# Mutations in a nanobody against *Lactobacillus taiwanensis* thymidine kinase

Target, thymidine kinase: MADLTFKYGTMKSGKTLDLIRVARSYREQGKIVMILTSDKDTRSGIDKVVSRVGVTAEAISISDDLNILGLIGRKHNPDIILIDEAQFLSTEQVRMLSEYVASKTGRNIPVICYGLKNDFKNELFEGAAALLAYADNLVEIESTCQKCNRKATMTLRFNNGLPIRFGDQVHIGDSEYVPVCKEHYASII

Starting nanobody: QVQLVESGGGLVQAGGSLRLSCAASGRTLSNYIFGWFRQAPGKERDIVAAIIWSDGSIYYADSVKGRFTISRDNAKNTVYLQMNSLKPEDTAVYYCNAREIDSSGRVVYNSWGQGTQVTVSS

Backbone model:
Amino acid sequence: MADLTFKYGTMKSGKTLDLIRVARSYREQGKIVMILTSDKDTRSGIDKVVSRVGVTAEAISISDDLNILGLIGRKHNPDIILIDEAQFLSTEQVRMLSEYVASKTGRNIPVICYGLKNDFKNELFEGAAALLAYADNLVEIESTCQKCNRKATMTLRFNNGLPIRFGDQVHIGDSEYVPVCKEHYASII
Amino acid sequence: QVQLVESGGGLVQAGGSLRLSCAASGRTLSNYIFGWFRQAPGKERDIVAAIIWSDGSIYYADSVKGRFTISRDNAKNTVYLQMNSLKPEDTAVYYCNAREIDSSGRVVYNSWGQGTQVTVSS
């Protein structure tokens, strides 16, 4: 049975590596995998995903207004769809995935979305909120607080060694992102 | 499975305010995601705001950001939607939603209230 799954974690939690591992596992079984990622993140180049340790896979970069169902029906008949940077999906895209792709009455194709839940201001991304509202499975990819041994659930943003608690939700540049537990997030001002 | 009862809807002039309430009963709230949704005539049901009970993370749709505030009262097992600066475009039936997640991450219950009408006149 096809499900919509949201696998979420902080920066540096290994989300993209998990995505690549799943893709390779399906392909070793002779199955067709479609990998999508956001065009809002160009750090790794266009039409690919790159894990933090440098392992790569081909992907299709998509905008937040692309009709994903139409892409499936014209180009590929995948056995599974993997979506990286899913926090940047629109609510409409997520609803479409739930109702028309990863449903028994739709295309019946499993979909695994990987992404951040909260930004550095502890606010939910749109795609994350939509996935929390529509997904069948909500799986945390755990990581450890960089300041202690507790679970990291939040992300700090630093610029030139100084913590930042304001600014645009999406920033491509020289900012450093550090996963931390709730307690260390609150203590760093 | 949690039972949800909405209240607080009604008729209000543009620029006015309403406070919606969603009382949850039947279970102790722990692993829940609460949302307010709205459905205008002839339109799809859209998410308005959401709150994760365990950590308090909040989402607002762009159309309501800055005007609406979601909050919770743990003692009363109640989620609120404070709606300020209301516009005719906010006219809809508003629904409270709760999703319960088990220890494996599976959504095991997806509960909806009956809805409450909000009408904003010019």

The site comprised target residues K117 to V139, a stretch of loop, helix and strand, with D3, T91, R95 and K182 nearby. The binder's CDR2 lay against target K117 and L124, while CDR3 met the helix end at L132–A135 and the backbone of D136 and L138. Numbering is sequential along each chain rather than by an antibody scheme.

All structures and effects on binding were computed, not measured. Each step mutated the incumbent, the best design up to that point.

## Step 1: S57A/R106K

In this binder, S57A/R106K left predicted binding about the same. In CDR2, S57 had hydrogen-bonded to target N118 and rested on L124; alanine gave up the bond but lay against N122 and L124. In CDR3, K106 lost arginine's salt bridge to target D3 and only grazed D136 and N137, while binder R99 gained contact with L132. Neither polar interaction appeared essential. The starting design remained the incumbent.

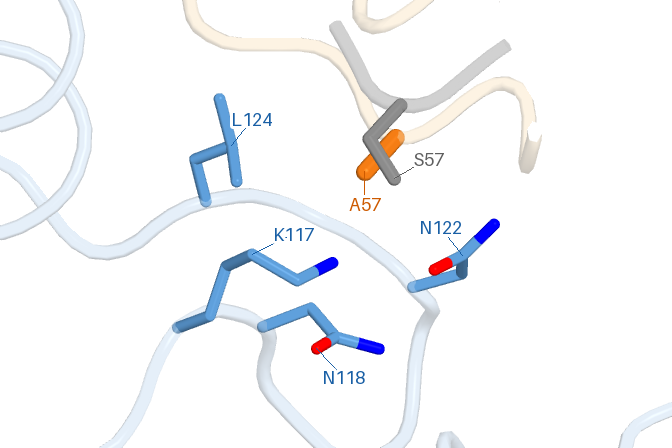
S57A beside target K117, N118, N122 and L124, with the old side chain gray, the new one orange and target residues blue. Throughout, dashed lines are the polar contacts of just the one model drawn; the text counts only contacts that most of the models share.

## Step 2: S57W/Y59Q/G105F

With S57W/Y59Q/G105F applied, predicted binding fell sharply. The variant could not be placed reliably, so its contacts were unknown. Binder Y59 had covered target L124, E126 and A129, and G105 had formed a backbone hydrogen bond with L138. Losing the ring or crowding either small position could have been responsible.

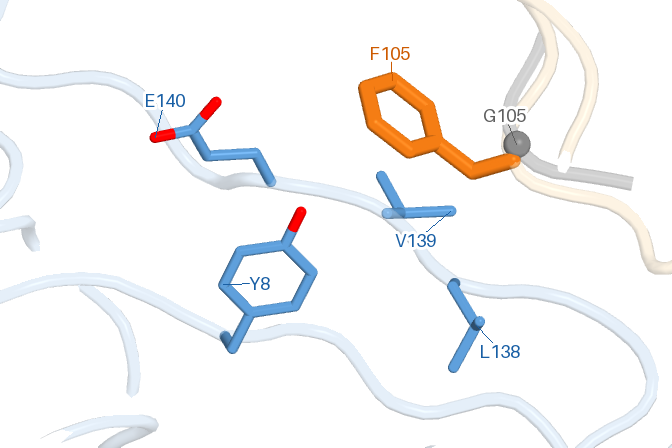
G105F laid onto the earlier pose, near target Y8, L138, V139 and E140.

## Step 3: D55S/S57E/G105S

For D55S/S57E/G105S, computed binding was far down, with no dependable docking. Serine could not replace the salt bridge from binder D55 to target K117, glutamate brought charge beside hydrophobic L124, and G105S reduced backbone freedom. These possible costs could not be separated.

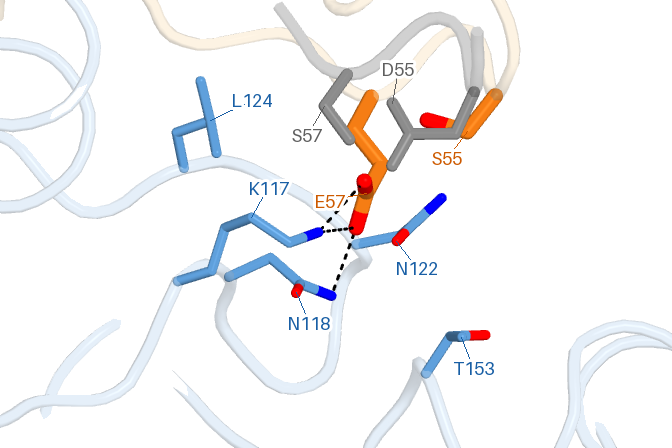
S57E and D55S with target K117, N118, N122, L124 and T153.

## Step 4: S57N/R99K

S57N/R99K greatly weakened predicted binding and left the pose uncertain. Binder R99 had hydrogen-bonded to the backbone of target L132, A133 and A135 and lain against A133 and Y134. A guanidinium group suits the exposed carbonyls at a helix end, and lysine may have been a poor substitute, although the larger residue at 57 could also have contributed.

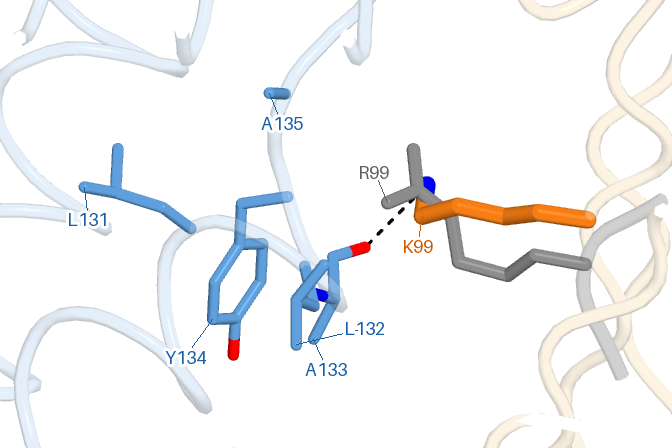
R99K beside target L131, L132, A133, Y134 and A135.

## Step 5: D55S/S57A/S104D

Adding D55S/S57A/S104D made modelled binding much weaker, with no trustworthy complex. Since S57A had been tolerated in step 1, likelier causes were the lost charge opposite target K117 or the new one at binder 104, where serine had only brushed target V139.

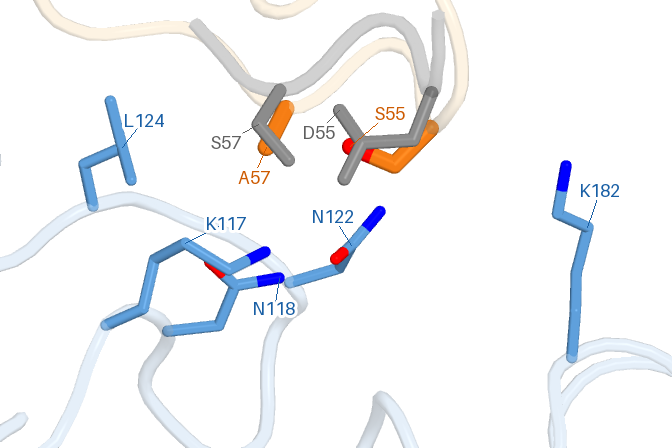
S57A and D55S with target K117, N118, N122, L124 and K182.

## Step 6: I52N/S57A

Modelling indicated that I52N/S57A severely weakened the interface, and no clear pose emerged. Binder I52 in CDR2 had rested against target K117 and L132. Given the earlier tolerance of S57A, placing a polar amide in this hydrophobic contact was the more plausible cause.

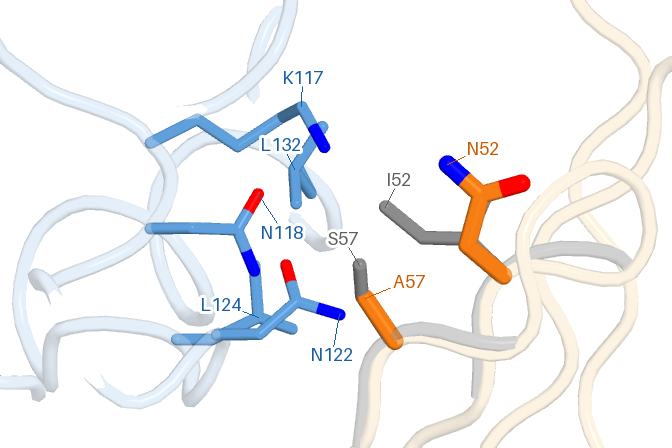
S57A and I52N laid onto the earlier pose, near target K117, N118, N122, L124 and L132.

## Step 7: D55E/I101A

In this binder, D55E/I101A boosted predicted binding. E55 kept the salt bridge to target K117 with a longer side chain. In CDR3, A101 did not sustain isoleucine's contact with target L138, but binder framework residue F37 now reached A133. Trimming position 101 may have let the binder settle differently, though neither mutation was tested alone. Both were carried forward in the new incumbent.

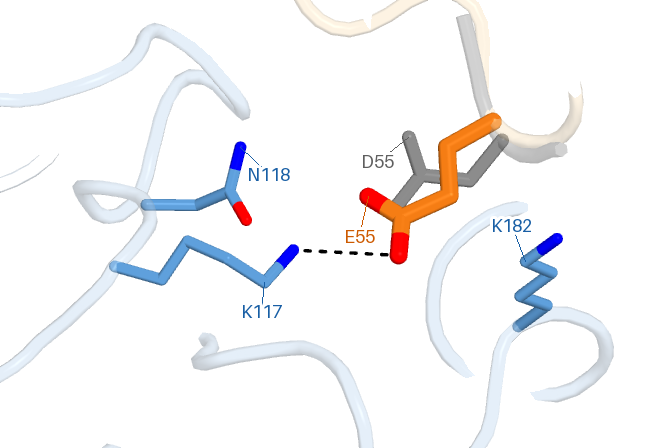
D55E with target K117, N118 and K182.

## Step 8: S57N/G105R

When S57N/G105R was applied, predicted binding dropped steeply and the binder had no well-defined position. Both mutations enlarged small residues lying close to the target, S57 at N118 and L124 and G105 at the L138 backbone. Crowding at either was a possible explanation.

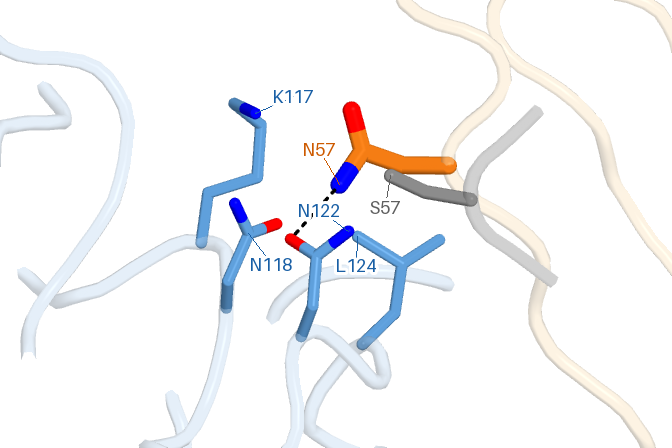
S57N beside target K117, N118, N122 and L124.

## Step 9: S54A/R99K

Computed binding for S54A/R99K was far down. Binder position 54 skimmed target K182 both before and after. K99 retained the hydrogen bonds to the backbone of target L132, A133 and A135, but lay against L132 and A133 without reaching Y134. These modest changes did not fully explain the loss. Together with step 4, the result suggested that arginine's broad, flat group mattered beyond its charge.

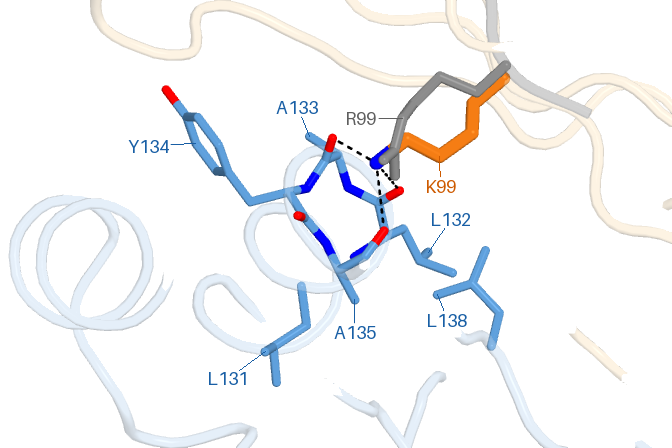
R99K with target L131, L132, A133, Y134, A135 and L138.

## Step 10: Y59R/R106T

Y59R/R106T strongly impaired predicted binding, leaving no credible pose. Arginine at binder 59 might have complemented target E126, but it removed the ring from L124 and A129. Threonine at 106 could not form the salt bridge to target D3. That bridge had been dispensable in step 1, which pointed tentatively to Y59R.

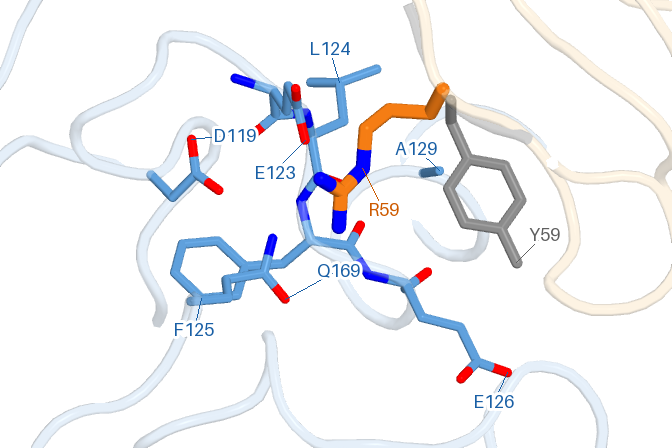
Y59R laid onto the earlier pose, near target D119, E123, L124, F125, E126, A129 and Q169.

## Step 11: E55D/S57D/G105W

Adding E55D/S57D/G105W made expected binding far weaker, and the docking was unresolved. Aspartate at 55 had already paired with target K117 in the starting design. A new charge beside target L124, or tryptophan in place of the glycine bonded to L138, seemed harder to accommodate.

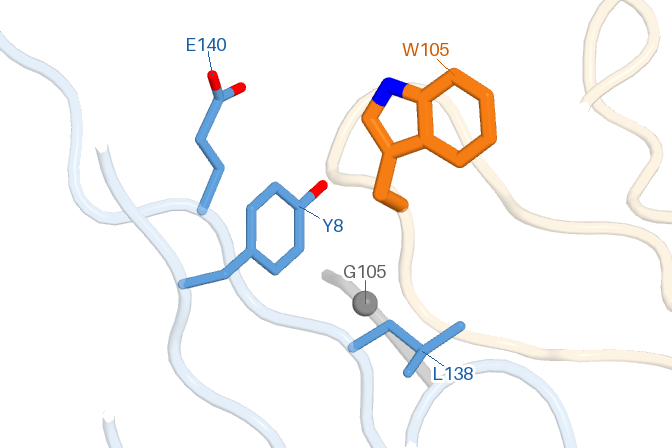
G105W laid onto the earlier pose, near target Y8, L138 and E140.

## Step 12: I33T/S57T/Y59N

According to the model, I33T/S57T/Y59N greatly weakened the interface, and its geometry could not be established. Binder I33 in CDR1 had contacted target L132, and Y59 had covered L124 and A129. Smaller, polar replacements probably served both patches poorly, while the effect of branching at 57 remained unknown.

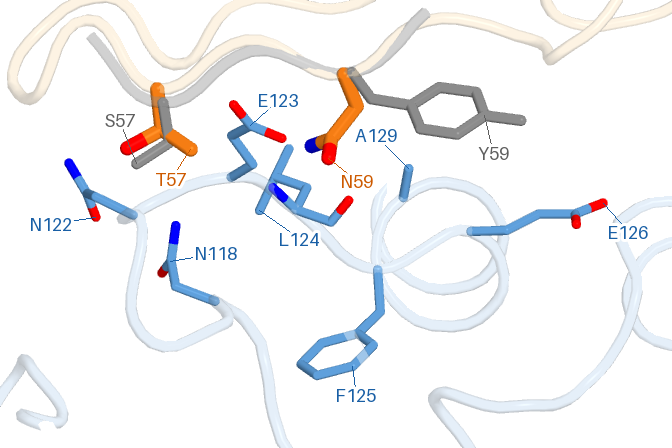
Y59N and S57T laid onto the earlier pose, near target N118, N122, E123, L124, F125, E126 and A129.

## Step 13: I58A/Y59P

In this binder, I58A/Y59P reduced predicted binding and shifted the pose. The backbone hydrogen bond from binder 58 to target L124 disappeared, as did the contacts of Y59, and neither new residue engaged the target consistently. Binder S57 also left N118 and L124, while framework I47 gained A130 and A133. Proline, which restricts the backbone and lacks an amide hydrogen, may have distorted this edge of CDR2.

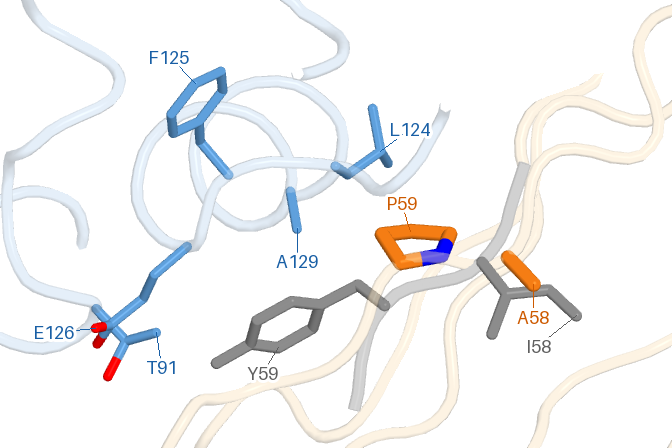
Y59P and I58A with target T91, L124, F125, E126 and A129.

## Step 14: E55D/Y109G

With E55D/Y109G applied, predicted binding stayed roughly flat. D55 preserved the salt bridge to target K117, and CDR3 position 109 had no lasting target contact as either residue. Binder F37 lost its contact with A133. Either acid therefore seemed acceptable at 55, and the incumbent was retained.

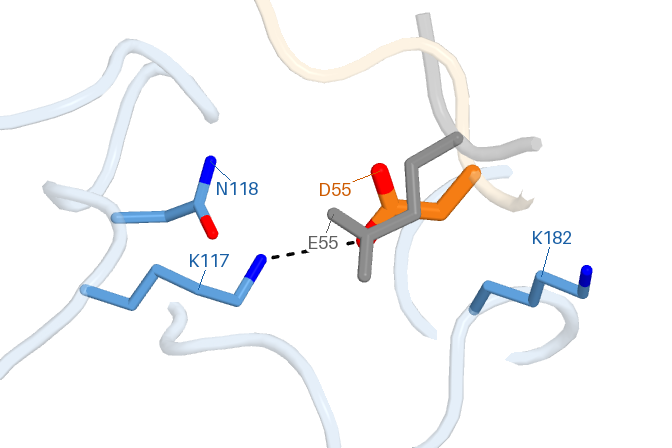
E55D with target K117, N118 and K182.

## Step 15: Y32F/S57A/I58T

For Y32F/S57A/I58T, computed binding was up. CDR1 position 32 made no persistent target contact before or after. A57 again exchanged the hydrogen bond to target N118 for packing against N122 while staying on L124, and T58 kept the backbone bond to L124. In the binder framework, E44 lost its packing against target R95 and I47 against T91. The contacts did not clearly explain the gain or single out one mutation. All three were carried forward.

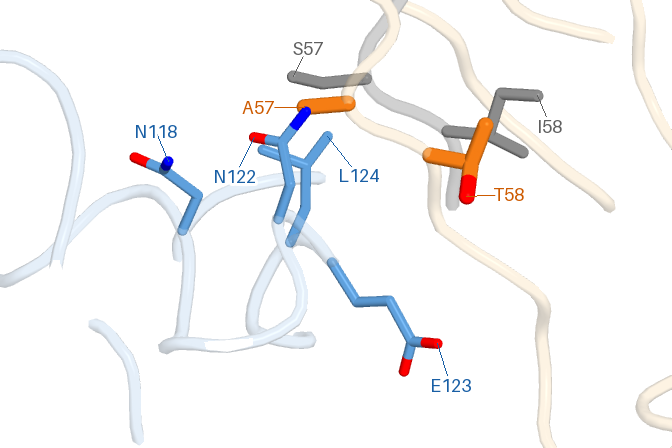
S57A and I58T with target N118, N122, E123 and L124.

## Final design and interface requirements

The best design carried Y32F/D55E/S57A/I58T/I101A. Its interface was confidently modelled, and its predicted binding was far better than at the start.

Final nanobody: QVQLVESGGGLVQAGGSLRLSCAASGRTLSNFIFGWFRQAPGKERDIVAAIIWSEGATYYADSVKGRFTISRDNAKNTVYLQMNSLKPEDTAVYYCNAREADSSGRVVYNSWGQGTQVTVSS

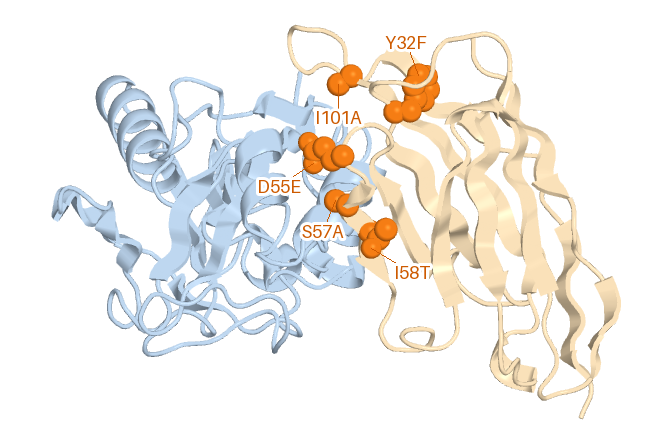
The final complex, with the target pale blue, the binder pale orange and side chains that differ from the start as orange spheres.

The predictions favored hydrophobic cover for target L124, A129 and L132, supplied by binder I33, I47, I52 and the ring of Y59. They also favored an acid at binder 55 opposite target K117, and arginine at 99 against the helix end at L132–A135. Binder D46 and R106 formed salt bridges with target R95 and D3, although the latter appeared dispensable.

Backbone hydrogen bonds joined binder 58, 105 and 107 to target L124, L138 and D136, respectively. Small residues suited the neighboring surfaces: alanine or serine at 57, glycine at 105, and alanine at 101, which did contact L138 in the final complex. Position 58 kept its bond with either β-branched residue, isoleucine or threonine.

The predictions disfavored variants with larger residues at 57 or 105, polar replacements at 33, 52 or 59, proline at 59, serine at 55, or lysine at 99. Because every step combined mutations, these preferences remained inferences about individual positions.